# Editing a minibinder against gamma carboxymuconolactone decarboxylase

Let's begin with the surface our binder covers on gamma carboxymuconolactone decarboxylase. It is mostly helical and rich in charge, with aspartates on one helix, an arginine and a threonine on another, and a third helix that carries both basic and nonpolar side chains before running into a loop.

Here is the target: MNEQDLYERGLDVRRDVLGAEYVDSGLAEADDFMMTFQRAVTELAWGYAWSRPGLDRTTRAILTLGILAGLGRHQELGIYTKGAIRNGVTIDEIKEILVHVTAYCGTPAGRQAFLAAHGSLKEAGALP

And here is our starting minibinder, 88 residues long: SEEEEKKEVKEQQIIDLERIIAMENQSALQIDKLIDIAKKILSKFDEFKEEFEEILEELKEYFADAENADMERVKELAKEMLELVRKL

Backbone model:
């Protein structure tokens, strides 16, 4: 597979997971400087890592939520929480992921992860 | 190859549709995903275009007024889409 095919596959997977409109908007706003990042993430994360057959997409989504929550990447956590729910991860599963983060990363990190996911889900109308 | 790409697309959409259908509750996020699935199928396959276009337009109407969307009907549309995708 050449680099153009890797980018195209990555873009396709990225749109599937995070939503086509969201992804397209970010690409449309990118200037030349930011397109270097956009191409790198699309190829490396989505074309390579997410496209590997060894874990299904749901499992990769759960893993990624744990990583983002543990690192305190709150904006990304909100985006990926919506992506996970879009693709069939449940609210109860999100709670379980964040409980696990709280146990391993500490209650302050867990609190902030819960708040970020909660806000994103409320905004999306995915909570009662 | 093109045939391998179509097979991979078909298989992934089946997985995604089955997950959405299995959820106890669906929201606007699922309607958005179903719209993306329909658009992808229409872009990659020639079969059942009229059926997928009708499903897509109904989903868009629900998404535009998601608070009032008939989620049982949305789930039925997901099941109809799954049956069509399996025949691709």
């Amino acid at each position: 597979m050449n680099e153009q095919d890797l980018y195209e596959r990555g873009l396709d997977v990225r749109r599937d997971v995070l939503g086509a409109e969201y992804v397209d908007s970010g690409l449309a706003e990118a200037d030349d400087f930011m397109m270097t990042f956009q191409r790198a993430v699309t190829e490396l994360a989505w074309g390579y890592a997410w496209s590997r057959p060894g874990l299904d997409r749901t499992t990769r989504a759960i893993l990624t939520l744990g990583i983002l929550a543990g690192l305190g990447r709150h904006q990304e956590l909100g985006i990926y929480t919506k992506g996970a729910i879009r693709n069939g991860v449940t609210i109860d599963e999100i709670k379980e992921i964040l409980v696990h983060v709280t146990a391993y990363c500490g209650t302050p990190a867990g609190r902030q992860a819960f708040l970020a996911a909660h806000g994103s889900l409320k905004e999306a109308g995915a909570l009662p | 190859s093109e045939e391998e790409e179509k097979k991979e697309v078909k298989e992934q959409q089946i997985i995604d549709l089955e997950r959405i259908i299995a959820m106890e509750n669906q929201s606007a996020l699922q309607i958005d995903k179903l719209i993306d699935i329909a658009k992808k199928i229409l872009s990659k396959f020639d079969e059942f275009k009229e059926e997928f276009e009708e499903i897509l337009e109904e989903l868009k109407e629900y998404f535009a007024d998601a608070e009032n969307a008939d989620m049982e009907r949305v789930k039925e549309l997901a099941k109809e889409m799954l049956e069509l995708v399996r025949k691709l």

Every structure you'll meet is a model, and every effect on binding comes from calculation, not experiment. At each step, a script edits the best design so far, which we'll call the template, and we compare the result with it. Edits always belong to the binder, and I'll mark the target's residues as such.

## Step 1: D32→E and D36→N

Following D32→E and D36→N, the complex shows severely impaired binding in the prediction. In the template, both aspartates sit on helix 2 and form salt bridges with target R86, and D36 also hydrogen-bonds to the backbone of target A20. The variant has no reliable pose. Lengthening one acid while neutralizing the other may upset that arrangement, so we keep the starting design.

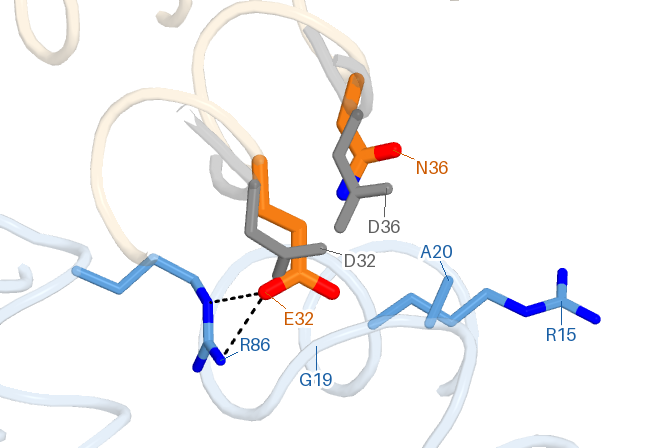
D32→E and D36→N near target A20 and R86, with old side chains in gray, new ones in orange and target residues in blue. The close-ups each come from a single predicted structure, whose polar contacts are dashed; the text follows the consensus of the predictions, so the two can differ.

## Step 2: Q13→D and A28→K

Q13→D with A28→K is likely a wash. Q13, on helix 1, only grazes target D16, and A28, on helix 2, only grazes target A124. Neither replacement makes a lasting contact, and binder K40 loses its salt bridge to target D12 at no apparent net cost. The template stays.

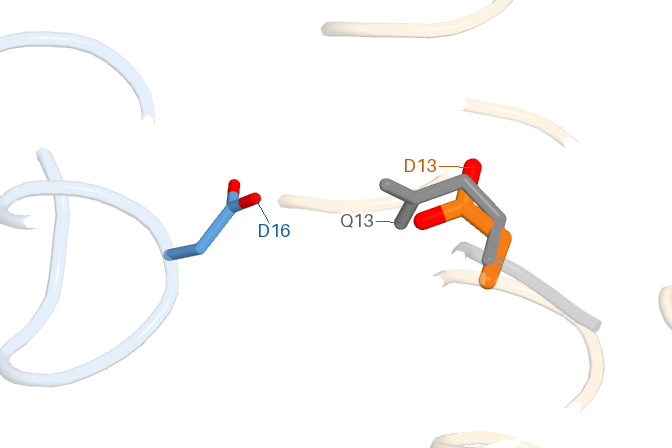
Q13→D beside target D16.

## Step 3: D16→W and M23→E

Under D16→W and M23→E, predicted affinity goes down sharply. Binder D16, on helix 1, just brushes target N87, while loop residue M23 rests against target G88. The variant cannot be placed with confidence. Tryptophan may be too bulky, or glutamate a poor substitute for methionine's nonpolar packing. We drop both.

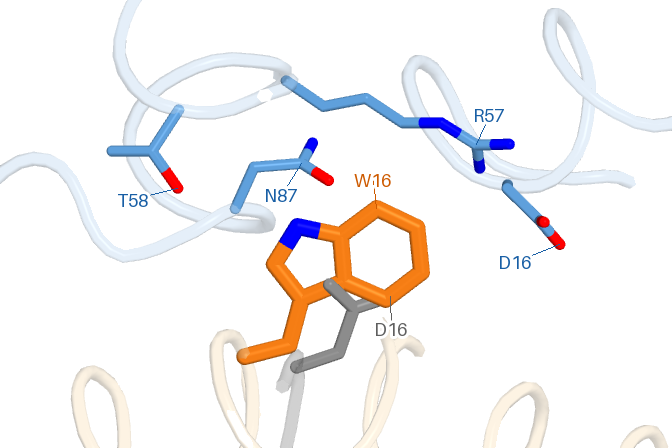
D16→W with target D16, R57, T58 and N87.

## Step 4: Q12→R and S27→K

The computed affinity conferred by Q12→R and S27→K trails the template's by a wide margin. Q12, on helix 1, lies against target R57, and S27, in the loop, skims target G125 and A126. No trustworthy pose emerges. An arginine facing an arginine suggests repulsion, though the lysine could equally be responsible. Neither is kept.

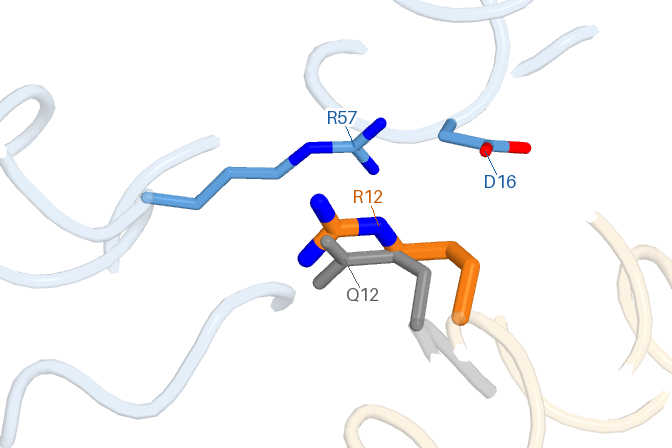
Q12→R with target D16 and R57.

## Step 5: E5→F and Q26→F

With E5→F and Q26→F, the modelled binder appears to hold the target more tightly. Neither original residue has a persistent contact. Now F5, early in helix 1, settles against target D12, while F26, in the loop, still makes no steady contact. Replacing an acid near an aspartate with a broad, neutral ring plausibly helps, but we can't separate the edits. Both enter the template.

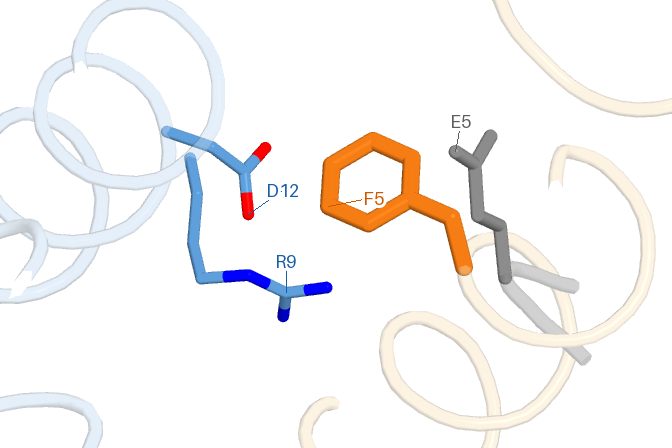
E5→F beside target R9 and D12.

## Step 6: S27→K and K33→E

Following S27→K and K33→E, the complex shows greatly impaired binding in the model. In the template, S27 touches target A126. K33, on helix 2, lies against target R86 and N87 and hydrogen-bonds to N87 and the backbone of target D16.

You might expect an acid to suit a spot so near an arginine, but glutamate cannot donate lysine's hydrogen bonds, and the pose becomes uncertain. Notice, too, that S27→K is shared with step 4, so it remains a suspect. We discard the pair.

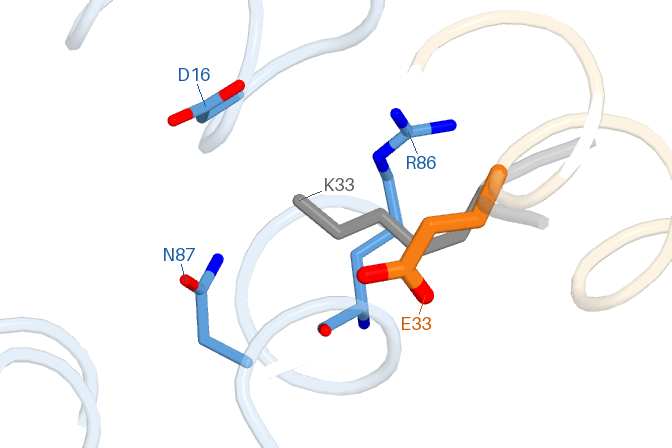
K33→E with target D16, R86 and N87.

## Step 7: R19→K and K44→P

R19→K with K44→P is likely a major setback. On helix 1, K19 keeps the arginine's packing and hydrogen bond with target T58, and even adds a salt bridge to target D56. P44 gives up only a faint touch on target D12, though binder F5 also loses its packing there. Proline lacks the backbone hydrogen a helix needs, so my guess is that it disturbs helix 2. The template stands.

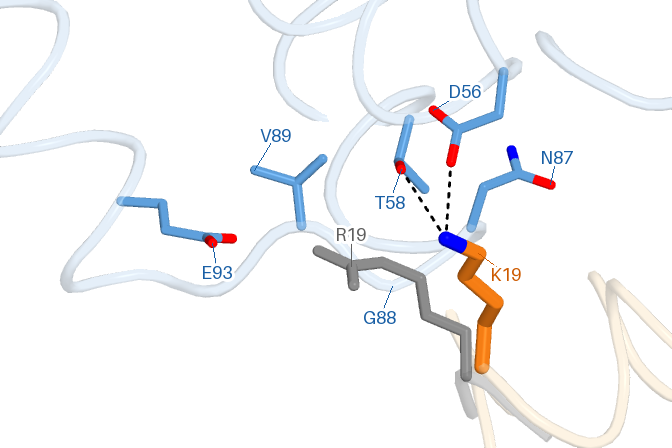
R19→K with target D56, T58, N87 and E93.

## Step 8: L29→Y and Q30→W

Under L29→Y and Q30→W, expected affinity falls steeply. Near the start of helix 2, the template's L29 nestles among target K82, I85, R86 and A124, and Q30 hydrogen-bonds to the backbone of target I85. The variant finds no convincing pose, perhaps because neighboring aromatics overcrowd this patch. We leave them behind.

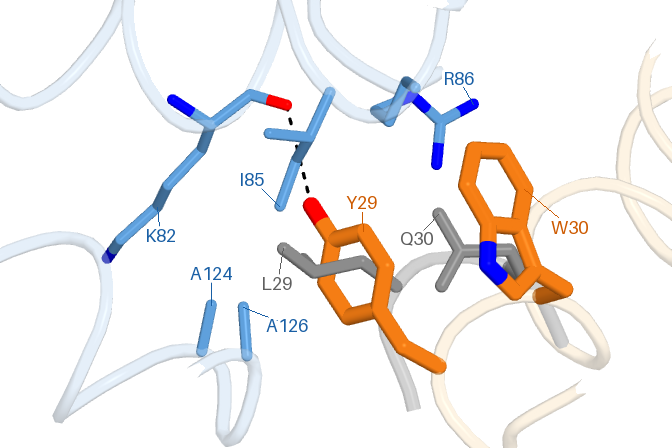
L29→Y and Q30→W with target K82, I85, R86 and A124.

## Step 9: E8→S and D16→R

The predicted affinity conferred by E8→S and D16→R falls far short of the template's. On helix 1, E8 forms a salt bridge with target R9, which serine cannot replace. Binder D16 sits near the target's own D16, so reversing its charge looks attractive, but that could also bring an arginine close to target R57. With no dependable pose, these remain guesses, and the template is unchanged.

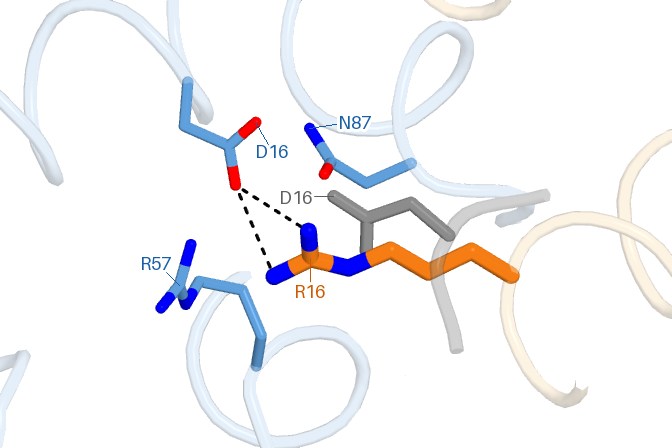
D16→R with target D16, R57 and N87.

## Step 10: Q13→K and A64→K

With Q13→K and A64→K, the modelled binder appears to bind far less tightly. K13 turns a glancing contact with target D16 into a salt bridge, but also approaches the positive target R57. Position 64, on helix 3, has no regular contact before or after. Meanwhile, binder K40 loses its bridge to target D16, and F5 comes off target D12. The new lysine may simply compete with K40, and we keep neither edit.

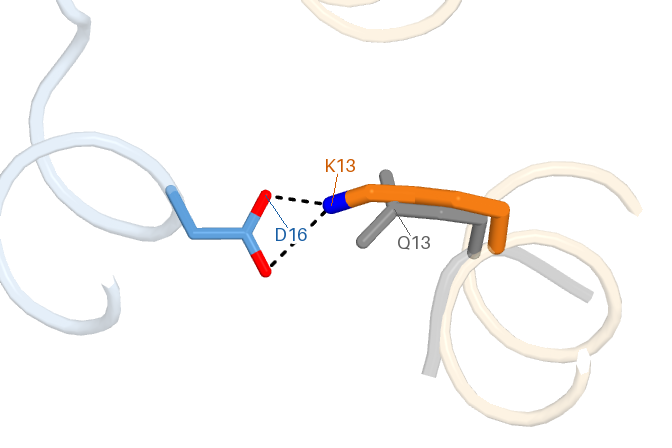
Q13→K beside target D16.

## Step 11: E8→D and K40→H

Following E8→D and K40→H, the complex shows much weaker computed binding. The shorter D8 no longer reaches target R9. On helix 2, K40 bridges target D12 and D16, whereas the largely neutral H40 only leans on the first and hydrogen-bonds to the second. Binder Q13 gains a hydrogen bond to target D16, and K44 a salt bridge to target D12, but these evidently don't compensate. We stay with the template.

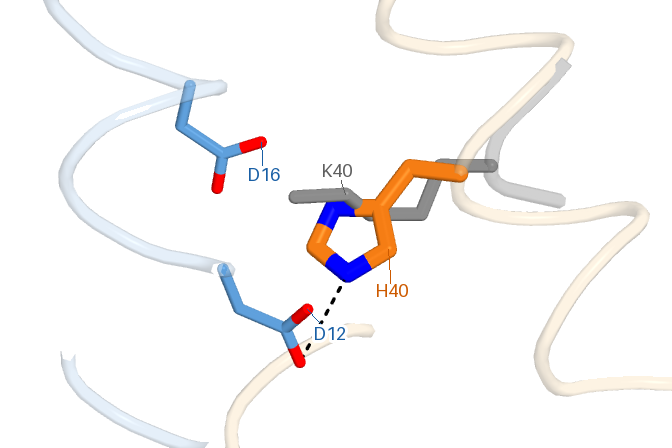
K40→H with target D12 and D16.

## Step 12: A28→V and D32→N

A28→V with D32→N is likely an improvement. V28 lightly touches target G125 as well as A124, and N32 trades the salt bridge to target R86 for a hydrogen bond. Binder L29 shifts from target A124 to A126.

So position 32 can do without its charge, at least alongside valine. The loop end may now seat better, but the contacts don't tell us which edit helps. Both go into the template.

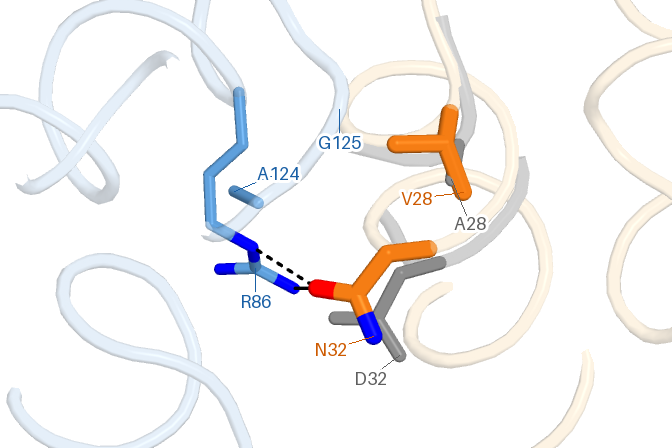
D32→N and A28→V with target R86, A124 and G125.

## Step 13: E8→Y and I20→V

Under E8→Y and I20→V, predicted affinity goes down. Y8 stacks against target R9 and hydrogen-bonds to target R57, but gives up the salt bridge. V20, also on helix 1, grazes target R86 just as isoleucine does, and binder Q13 gains a hydrogen bond to target D16. Every replacement for E8 so far comes in a losing pair, which suggests that glutamate's charge and reach both matter. We keep the template.

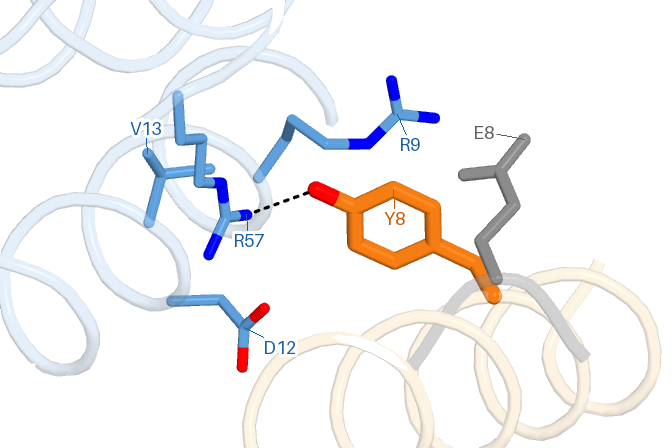
E8→Y with target R9, D12 and R57.

## Step 14: R19→N and K33→R

The modelled affinity conferred by R19→N and K33→R lags far behind the template's. Here the template's R19 bridges to target D56 and hydrogen-bonds to target T58, while the shorter N19 merely brushes target T58 and N87. R33 gains a salt bridge to target D16 but loses the bond to its backbone, and now has target R57 nearby as well as R86. Binder S27 and L29 also leave target A126. Lost reach and crowded positive charge could both contribute, and the pair is dropped.

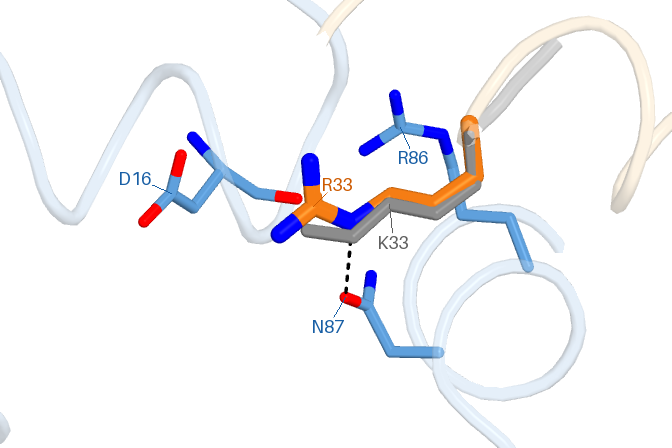
K33→R with target D16, R86 and N87.

## Step 15: Q13→H and R19→G

With Q13→H and R19→G, the binder is predicted to bind much less tightly, and its pose is unresolved. Q13 has only a marginal contact with target D16 to lose. Glycine, however, removes the side chain that reaches target D56 and T58, and may loosen helix 1, making it the likelier cause. The template remains.

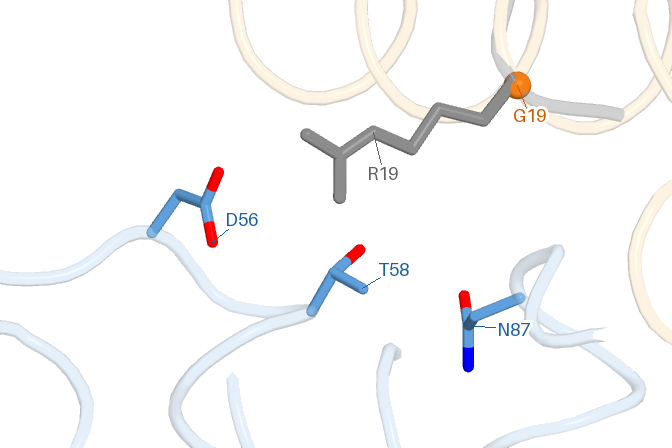
R19→G laid onto the earlier design's pose, with target D56, T58 and N87.

## Step 16: I20→Y and D36→E

Following I20→Y and D36→E, the complex shows badly impaired predicted binding, again without a credible pose. I20 hardly meets target R86, and tyrosine may not fit in its place. D36 links target R86 with the backbone of target A20, and glutamate keeps the charge but lengthens the reach. Together with step 1, this hints that position 36 needs aspartate specifically. Neither edit is retained.

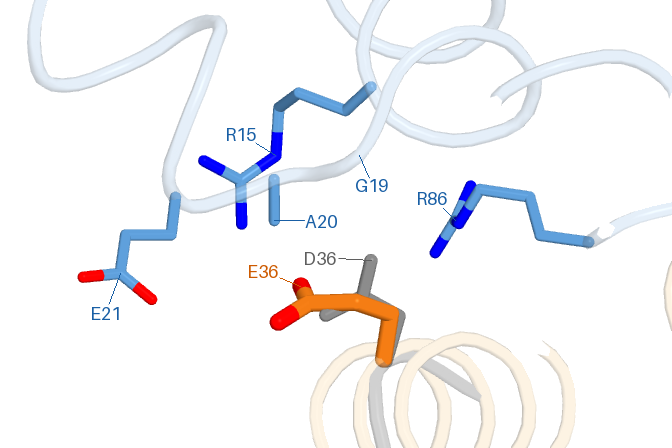
D36→E laid onto the earlier design's pose, with target R15, A20 and R86.

## Step 17: L29→F and K40→R

L29→F with K40→R is likely a large setback. F29 keeps leucine's partners and adds target A124. R40 still bridges target D12 and D16, but loses the bond to D12's backbone and approaches target R57.

Elsewhere, binder R19 switches from target D56 to E93, binder Q13 and K33 gain polar contacts with target D16, and binder S27 leaves target A126. Repulsion or crowding may play a part, but these contacts don't readily explain so large a drop. We keep the template.

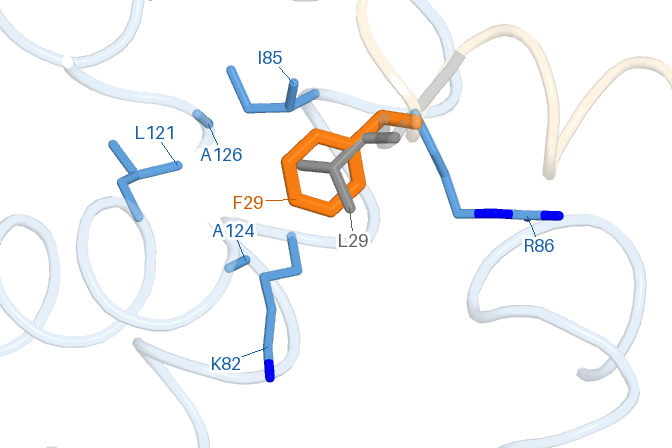
L29→F with target K82, I85, R86, A124 and A126.

## Step 18: S27→N and E47→G

Under S27→N and E47→G, computed affinity goes up. N27 rests on target A126, just as serine does, and loop position 47 has no sustained contact either way. The contacts don't account for the gain, although asparagine and glycine both suit turns and might ease their loops. We carry both forward.

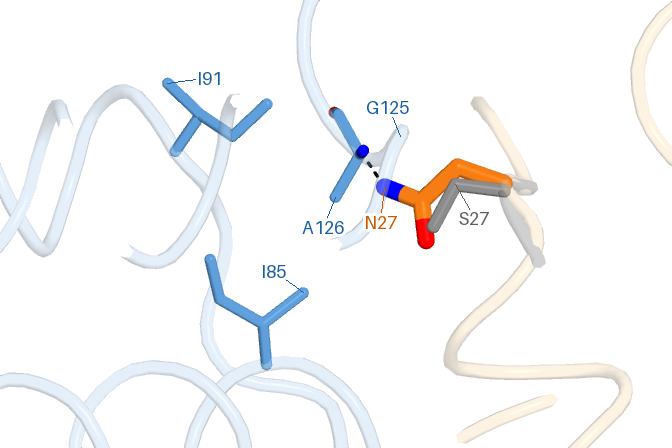
S27→N with target I85, I91, G125 and A126.

## The resulting design

Our best design overall carries E5→F, Q26→F, S27→N, A28→V, D32→N and E47→G. Its predicted binding is far better than the starting design's, and its interface is modelled with confidence.

Here is its sequence: SEEEFKKEVKEQQIIDLERIIAMENFNVLQINKLIDIAKKILSKFDGFKEEFEEILEELKEYFADAENADMERVKELAKEMLELVRKL

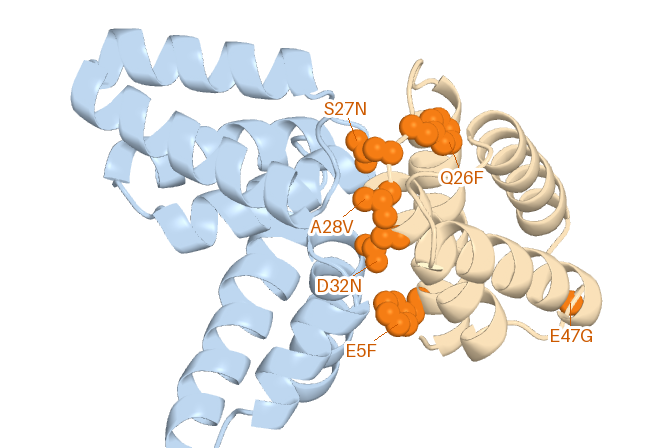
The whole final complex, with the target in pale blue, the binder in pale orange and side chains that differ from the start as orange spheres.

## What this target wants

Remember that the edits come in pairs, so each preference is an inference. On binder helix 2, the predictions favor leucine at 29 against target K82, I85 and R86, with Q30 bonding to the backbone of target I85. Around target R86, they favor a neutral amide at 32 and a short acid at 36. Lysines suit positions 33 and 40, the first bonding to target N87 and the backbone of D16, the second pairing with target D12 and D16.

On helix 1, they favor an aromatic ring at 5 over target R9 and D12, glutamate at 8 for target R9, neutral Q12 against target R57, and a long, basic side chain at 19 reaching target T58. In the loop, M23 covers target G88, and a small, neutral residue at 27 meets target A126.

The predictions argue against extra positive charge near target R57, lysine at binder position 27, aromatics at 29 and 30, and proline in helix 2. And they caution against trusting a new salt bridge by itself: several variants here gain one and are still predicted to bind far worse.